Scientist: The target is a holin, or possibly one domain of it: MARHEWSRLYKTAAWRRLREYQLSLQPLCEFCLRTEDVTAADIVDHIKAHKGDLELFHDPSNLQSLCKHHHDSAKR

The starting antibody Fv is: VH: QVQLVQSGAEVKKPGASVKVSCKASGYTLTDHTMHWVRQAPGQGLEWIGKIDPKDGDTHFNQKFEDRATLTVDRSTSTVYMELSSLRSEDTAVYYCAKIKGGGLGYWGQGTTVTVSS VL: DIQMTQSPSSLSASVGDRVTITCRTSGNIKKLLAWYQQKPGKAPKLLIYNANSLADAVPSRFSGSGSGTDYTLTISSLQPEDFATYYCQHLYDVTKTFGGGTKVEIK

Backbone model:
């Protein structure tokens, strides 16, 4: 679910570069990998909810790669 | 050594259900996703679905989503595949298989399910 | 939603031949592809994972290659025990689809 309060942040070039960077480092769904399963990641999500904090939003160490299934059904 | 031992052959009538078991040994069941694959006589391999044994999370080939159920009994290291509303087209060998890296590295011996009137 | 086209559906070859089997996909699967060998009455055996990585105890005459939408299994010098049916499988999305298979027969 997109955060409507923060939707502008996800529409920036900075976010697109962060997303592309994260997917280049981890192209596979991190939740699938927990059980040695593989599925390509389609979504970059924040590990810790940023709640509009720009430092937390842009922190590359606060990103994870997920497939749509794990993004939609369970989040960490 | 990793071993997947499946339940024995089943003969069913159309409209019935079948439940095939897959007992895992030689590894920690909850560390690895279990997949199910079938093969009708003279046909290719068909992926049915998978289960994460840790939390019971499942995903299915859309073809089977309405009729297939995957469950786990962690205390016996056993995964179950149930297929309901059986038809003659469901006659096949059913396999469980353990994921390893980028492929299904360990397979059960297969369970023949025959659906006939 | 990714479709798999495996070719040829069958082939005849002699011991010692170089055999090539192809798998084409409707979208880029980023090398998330496996190859399997199956003999009659037996479960499939994993040969190749991640497009080009050899599985444990698989002879080095088997190799995988490809990227994007085009993938190939090669047997460099066919042996008598290699007459079998071969399947590709993508693992790219949530549905883990198999190709239609290639039966390798004695000429």
């Amino acid at each position: 679910m997109a955060r409507h309060e923060w939707s502008r942040l996800y529409k920036t070039a900075a976010w697109r570069r962060l997303r592309e960077y994260q997917l280049s480092l981890q192209p596979l769904c991190e939740f699938c990998l927990r059980t040695e399963d593989v599925t390509a990641a389609d979504i970059v999500d924040h590990i810790k909810a940023h709640k509009g904090d720009l430092e937390l939003f842009h922190d590359p160490s606060n990103l994870q790669s997920l497939c749509k299934h794990h993004h939609d059904s369970a989040k960490r | 050594q990793v071993q997947l031992v499946q339940s024995g052959a089943e003969v069913k009538k159309p409209g019935a259900s079948v439940k095939v078991s897959c007992k895992a040994s030689g590894y920690t069941l909850t560390d690895h996703t279990m997949h199910w694959v079938r093969q009708a006589p003279g046909q290719g391999l068909e992926w049915i679905g998978k289960i994460d044994p840790k939390d019971g999370d499942t995903h299915f080939n859309q073809k089977f989503e309405d009729r297939a159920t995957l469950t786990v009994d962690r205390s016996t290291s056993t995964v179950y595949m149930e297929l309901s509303s059986l038809r003659s087209e469901d006659t096949a060998v059913y396999y469980c298989a353990k994921i390893k890296g980028g492929g299904l590295g360990y397979w059960g011996q297969g369970t023949t399910v025959t659906v006939s009137s | 939603d990714i479709q798999m086209t495996q070719s040829p559906s069958s082939l005849s070859a002699s011991v010692g031949d170089r055999v090539t089997i192809t798998c084409r996909t409707s979208g880029n699967i980023k090398k998330l592809l496996a190859w399997y060998q199956q003999k009659p009455g037996k479960a499939p055996k994993l040969l190749i994972y991640n497009a080009n990585s050899l599985a444990d105890a698989v002879p080095s005459r088997f190799s995988g290659s490809g990227s994007g939408t085009d993938y190939t299994l090669t047997i460099s010098s066919l042996q008598p025990e290699d007459f079998a049916t071969y399947y590709c499988q993508h693992l790219y999305d949530v549905t883990k689809t198999f190709g239609g298979g290639t039966k390798v027969e004695i000429k």

Where does it sit?

Colleague: Mainly along the target's loop from Glu36 to Ala41, with Thr35 and Asp42 on either side and Leu28, Cys67 and His69 nearby. Antibody residues carry H: or L: and are numbered sequentially along each chain; unprefixed residues are the target's. Every structure and binding change here is a computational prediction, not an observation.

Scientist: How would affinity compare with H:H32F and H:K100Q together?

Colleague: It is predicted to be lower. In CDR-H1, phenylalanine rests against Glu36 as histidine does, while in CDR-H3, glutamine loses the lysine's faint contact with that residue. Removing a positive charge near an acid may hurt, but the replacements aren't tested separately.

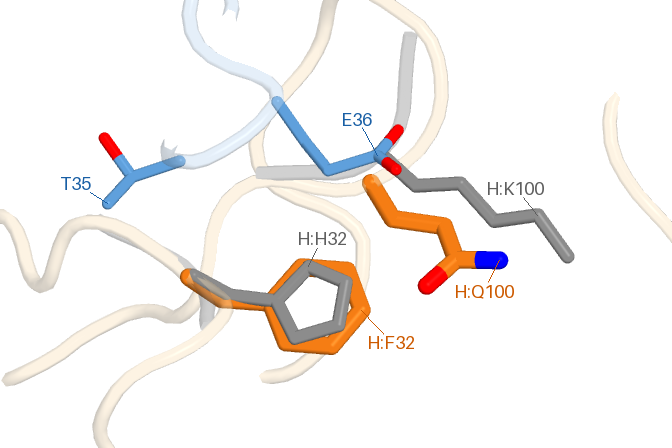
H:H32F and H:K100Q near Thr35 and Glu36, with old side chains gray, new ones orange and target residues blue. The close-ups each come from a single predicted structure, whose polar contacts are dashed; a bond that most other predictions lack is treated as absent in the text.

Scientist: Is binding stronger or weaker with L:I29V?

Colleague: Neither; it is predicted to be about equal. This CDR-L1 position makes no lasting target contact with either side chain, so losing a methyl group plausibly matters little. The starting design remains the parent, the one each new variant builds on.

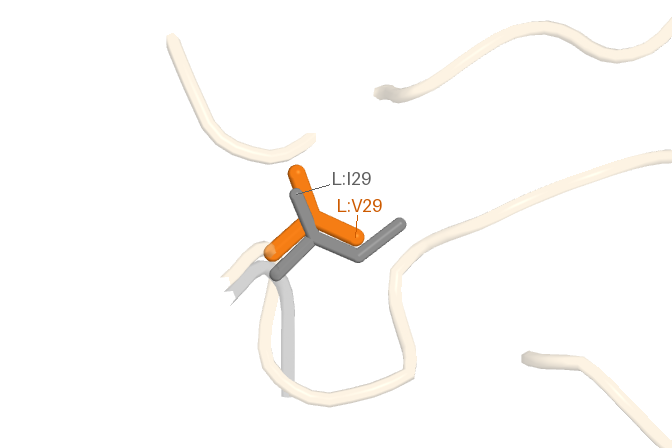
L:I29V, with no target residue close enough to draw.

Scientist: What is the impact of H:H35S?

Colleague: Negligible, most likely, in the model. The short serine loses the histidine's hydrogen bond to Asp37, but L:Lys96 gains a salt bridge to that aspartate, which may compensate. The parent keeps histidine.

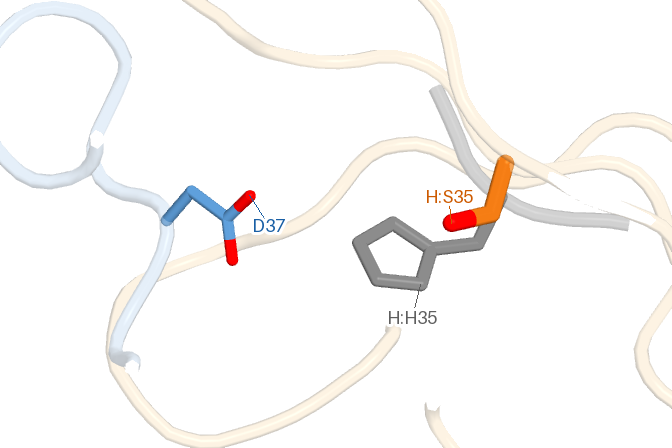
H:H35S beside Asp37.

Scientist: What is the net effect of H:K50G with H:D57Y?

Colleague: A predicted loss. In the parent's CDR-H2, H:Lys50 forms a salt bridge with Asp37 and H:Asp57 hydrogen-bonds to His69. Glycine cannot pair with a charge, and tyrosine is much bulkier than aspartate. Either could matter, but the variant has no reliable pose to inspect.

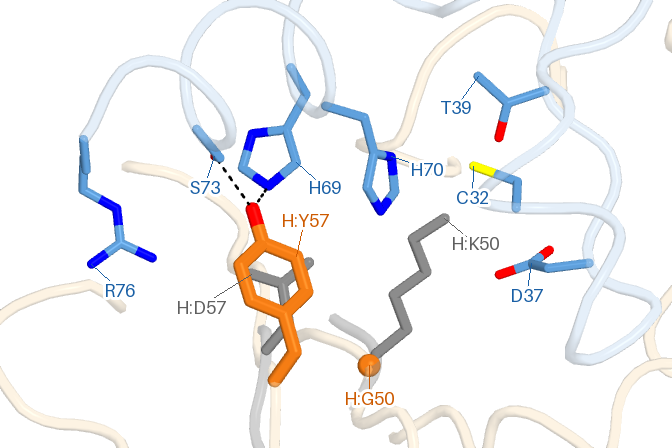
H:K50G and H:D57Y, with target residues including Asp37, His69 and His70.

Scientist: Would L:L91F with L:V94H be worth keeping?

Colleague: Yes, predicted binding improves. Both lie in CDR-L3. Phenylalanine keeps the leucine's contact with Val38 and offers it a broader nonpolar face. Histidine settles against Thr39 and Cys67, where valine only grazes Thr39 and His69. H:Ile99 loses contact with Asp37, but fuller packing by either ring may outweigh that. This becomes the parent.

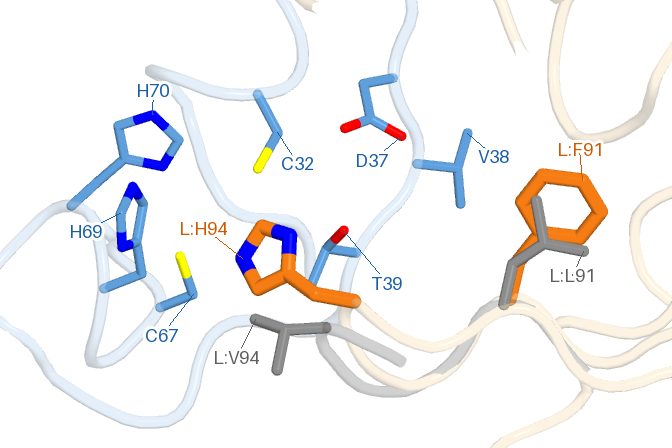
L:L91F and L:V94H, with target residues including Val38, Thr39, Cys67 and His69.

Scientist: How does affinity compare with only H:G101L changed?

Colleague: It comes out lower in the prediction. Glycine and leucine both just brush Glu36 and Val38, so the contacts don't explain it. CDR-H3 may need glycine's backbone freedom here.

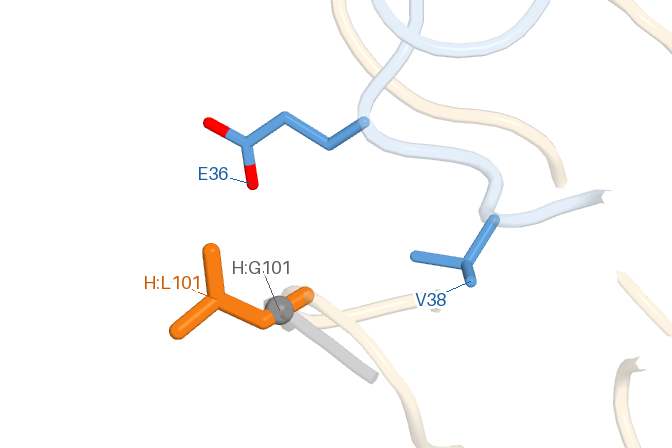
H:G101L near Glu36 and Val38.

Scientist: And H:K50H together with H:G101L: stronger or weaker?

Colleague: Much weaker, the model predicts, with no dependable pose. The drop exceeds that for H:G101L alone, which implicates H:K50H. The lysine lies against Asp37 and pairs with its charge; histidine, shorter and mostly neutral, probably cannot do the same.

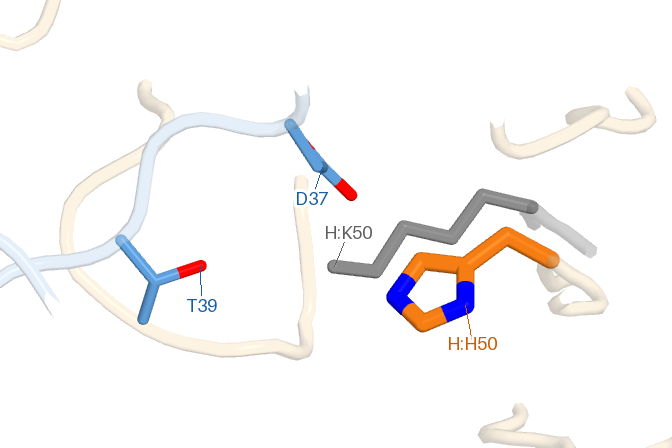
H:K50H near Asp37 and Thr39.

Scientist: How would you describe the impact of H:D52Y, H:G101L, L:F91L and L:K96R?

Colleague: Strongly negative, by prediction, and the placement is uncertain. In the parent, H:Asp52 skims Thr35, L:Phe91 covers Val38, and L:Lys96 bonds to Asp37, Thr39 and the Val38 backbone. Arginine keeps the charge but may not fit that network. With the unfavorable H:G101L also present, blame cannot be divided.

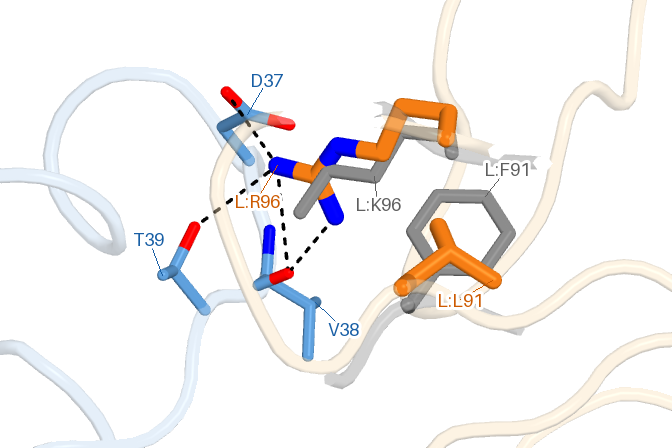
L:K96R and L:F91L beside Asp37, Val38 and Thr39.

Scientist: What is the net effect of L:F91Y?

Colleague: A large predicted loss. Tyrosine still lies against Val38, so the contacts give no reason. The only addition is a hydroxyl, which may be crowded or buried without a hydrogen-bond partner.

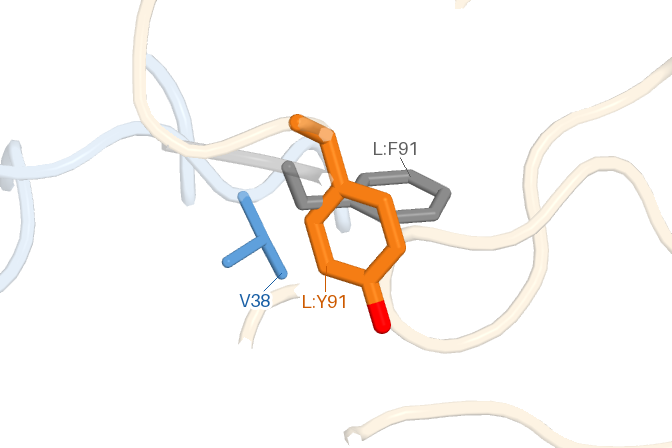
L:F91Y beside Val38.

Scientist: Is L:Y92R worth adopting?

Colleague: Yes, binding is predicted to improve. Arginine preserves this CDR-L3 position's packing and backbone hydrogen bond with Ala40, and adds a salt bridge to Asp42. That charge pair, which tyrosine cannot make, is the likely reason. H:Ile99 also shifts its contacts from Glu36 to Asp37 and Val38. This is the new parent.

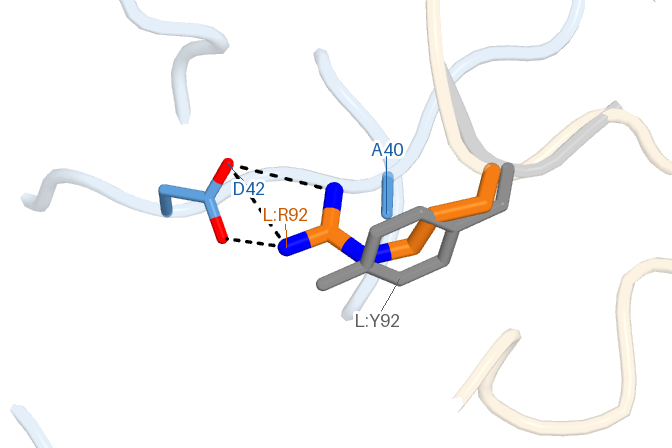
L:Y92R with Ala40 and Asp42.

Scientist: Where does affinity land with L:F91L, L:R92Y, L:D93T and L:H94V?

Colleague: Below the parent's, the model says. Three of these restore starting residues. Leucine still meets Val38, but tyrosine gives up the Asp42 salt bridge, and valine only grazes Thr39, Cys67 and His69, where histidine sits snugly. L:Thr93 is as peripheral as the aspartate. Contacts shift elsewhere too, but undoing the earlier gains probably explains the decline.

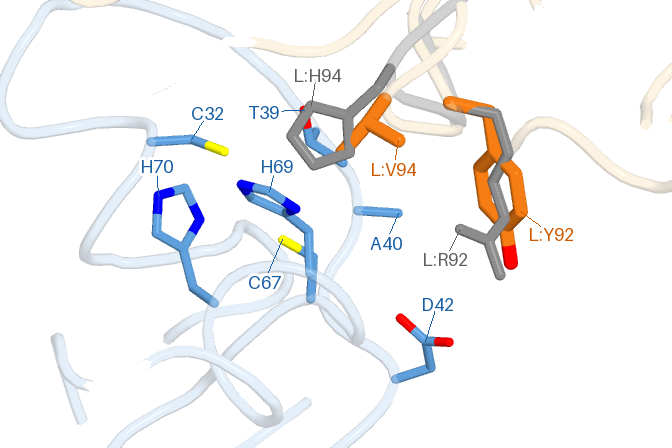
L:H94V and L:R92Y, with target residues including Thr39, Asp42, Cys67 and His69.

Scientist: Stronger or weaker with L:L32F and L:R92K?

Colleague: Far weaker in the prediction, without a trustworthy pose. The parent's L:Leu32, in CDR-L1, fits against Leu28 and Ala40, where a rigid ring might be too large. Lysine retains the charge at L:92 but has less reach than arginine. Either could be responsible.

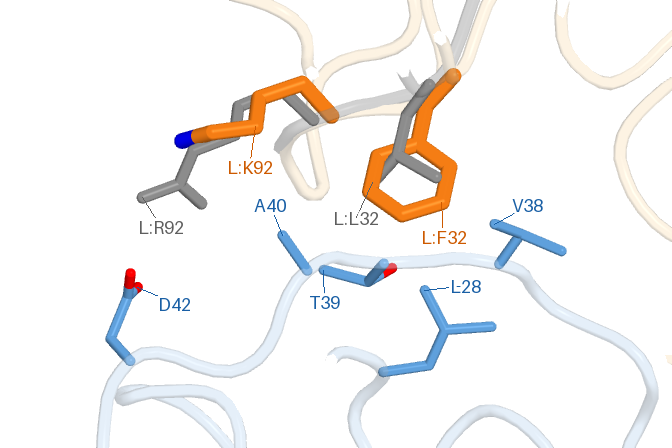
L:L32F and L:R92K, with target residues including Leu28, Ala40 and Asp42.

Scientist: What impact do H:H32Q, H:K50H, L:K30N and L:R92T have?

Colleague: A very negative one, most likely; the model cannot settle on a pose. In the parent, H:His32 hydrogen-bonds to Glu36, H:Lys50 pairs with Asp37, and both L:Lys30 and L:Arg92 pair with Asp42. Stripping those positive charges from opposite an acidic surface is a plausible cause.

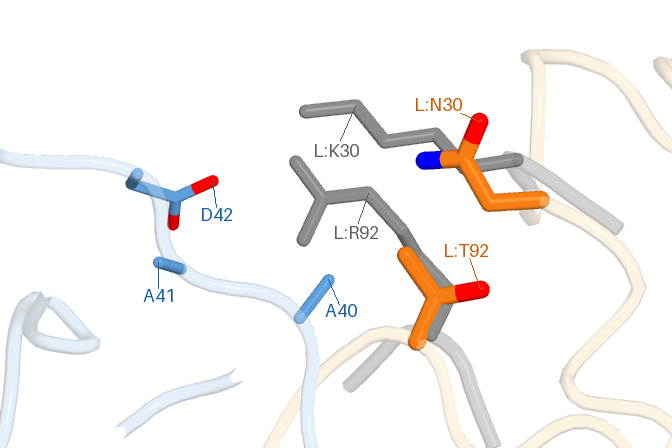
L:R92T and L:K30N near Ala40, Ala41 and Asp42.

Scientist: What is the net result of H:G101I, L:F91V, L:R92K and L:D93T?

Colleague: A large computed loss, with the pose unresolved. Isoleucine constrains a glycine position near Val38, valine offers Val38 less surface than phenylalanine, and lysine may meet Asp42 less well than arginine. L:Asp93 hardly reaches Thr39 in the parent. No single replacement is isolated.

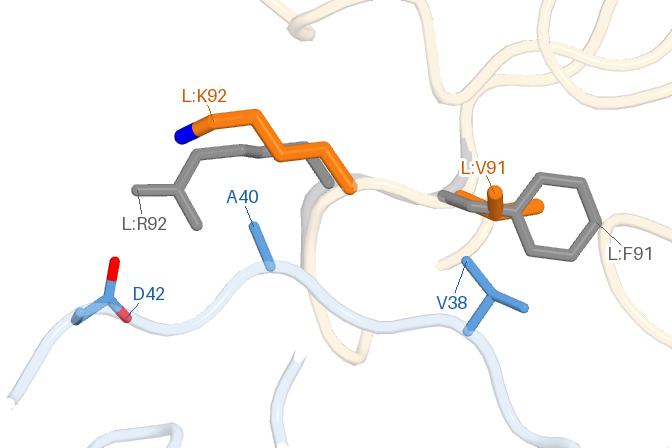
L:R92K and L:F91V near Val38, Ala40 and Asp42.

Scientist: Would you keep H:T33W, H:K50H, H:H59Q and L:L32Y?

Colleague: No, predicted binding declines sharply and no convincing pose emerges. The parent's H:Thr33 hydrogen-bonds to Thr35 through both backbone and side chain, and touches Asp37. Tryptophan could crowd that spot, as tyrosine could near Leu28 and Ala40. The variant also replaces Asp37's lysine partner and H:His59, which lies against His69, so there are several possible causes.

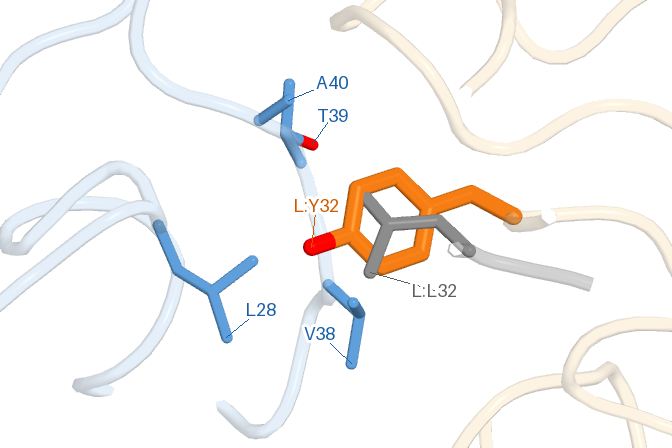
L:L32Y near Leu28, Val38, Thr39 and Ala40.

Scientist: How would affinity compare with H:H32F, H:I99A, L:I29V and L:H94Q?

Colleague: It is predicted to be higher, making this the parent, though the contacts don't show why. Phenylalanine stays against Glu36 without histidine's hydrogen bond. Alanine gives up isoleucine's packing on Asp37 and Val38, glutamine keeps His69 but not Thr39 or Cys67, and L:Val29 stays off the target. Elsewhere, L:Leu32 gains Val38, while H:His59 loses His69 and H:Lys98 loses a salt bridge to Glu36. A smaller residue at H:99 might let the target loop settle better, but the gain belongs to the whole set.

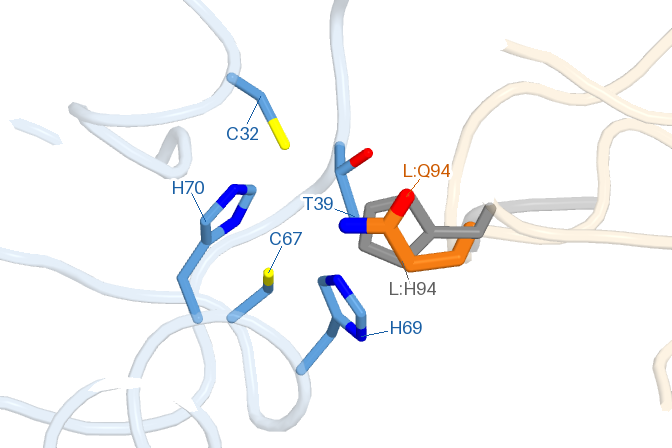
L:H94Q, with target residues including Thr39, Cys67 and His69.

Scientist: Is binding stronger or weaker with H:T33S and H:T58Y?

Colleague: About equal, by prediction. Serine keeps threonine's hydrogen bonds to Thr35 and its contact with Asp37, suggesting the methyl is dispensable. Tyrosine in CDR-H2 only skims His69, as threonine does. H:Asp57 gains a hydrogen bond to His70 without evident benefit, and the parent stands.

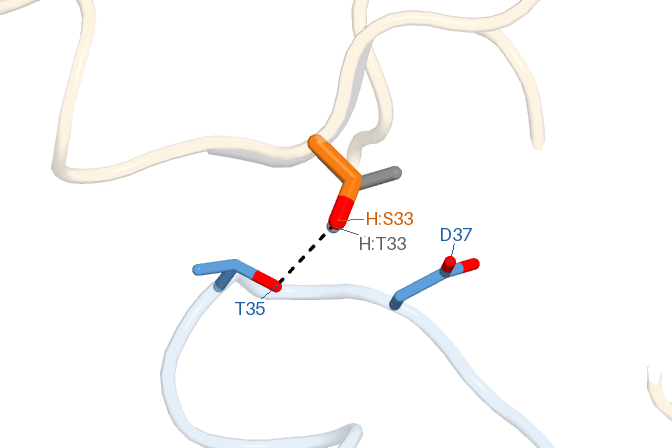
H:T33S with Thr35 and Asp37.

Scientist: What is the impact of H:K50R with H:K100E?

Colleague: Probably negligible, according to the model, so neither is carried forward. Arginine trades the Asp37 salt bridge for a hydrogen bond to His69, and H:Ala99 gains contact with Asp37, which may even things out. Glutamate, like lysine, scarcely meets Glu36. That cautions against blaming the earlier loss with H:K100Q simply on charge.

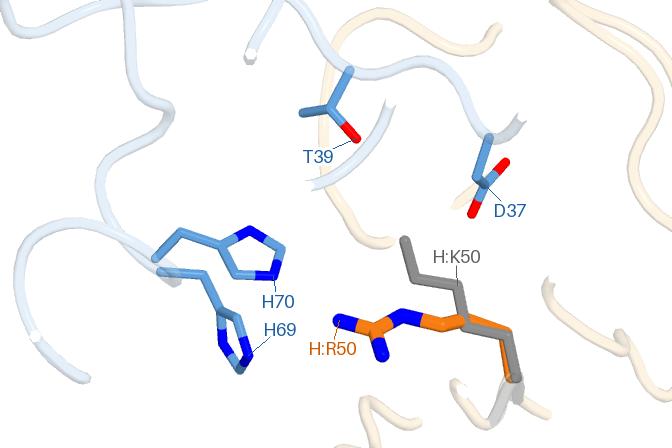
H:K50R near Asp37, Thr39, His69 and His70.

Scientist: Which design is best overall?

Colleague: The current parent, with H:H32F, H:I99A, L:I29V, L:L91F, L:Y92R and L:V94Q relative to the start. It is predicted to bind far better than the starting design, with moderate confidence in the modelled interface.

Its sequence is: VH: QVQLVQSGAEVKKPGASVKVSCKASGYTLTDFTMHWVRQAPGQGLEWIGKIDPKDGDTHFNQKFEDRATLTVDRSTSTVYMELSSLRSEDTAVYYCAKAKGGGLGYWGQGTTVTVSS VL: DIQMTQSPSSLSASVGDRVTITCRTSGNVKKLLAWYQQKPGKAPKLLIYNANSLADAVPSRFSGSGSGTDYTLTISSLQPEDFATYYCQHFRDQTKTFGGGTKVEIK

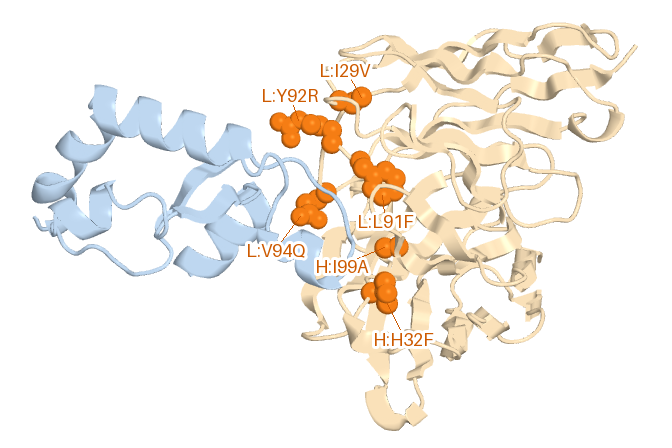
The final complex, with the target pale blue, the binder pale orange and side chains that differ from the start as orange spheres.

Scientist: So what does this target want from a binder?

Colleague: The predictions favor polar partners for its acidic residues and close-fitting nonpolar ones between them. Arginine at L:92 reaches Asp42 while its backbone holds Ala40, the clearest single gain. H:Lys50 and H:His35 engage Asp37, although the histidine appears expendable, and L:Lys96 bonds to Thr39 and the Val38 backbone. H:33 suits a small hydroxyl side chain facing Thr35. Phenylalanine at L:91 covers Val38, and leucine at L:32 spans Leu28, Val38 and Ala40. At the edges, H:Asp57 and L:Gln94 meet His69, and H:Phe32 lies against Glu36. Glycine is favored at H:101, whose backbone hydrogen-bonds to Glu36 in the final model.

The predictions argue against tyrosine at L:91, a bulky side chain at H:101 and losing the positive charge at H:50. Aromatic rings at L:32 or H:33 are also suspect, though they appear only alongside other replacements.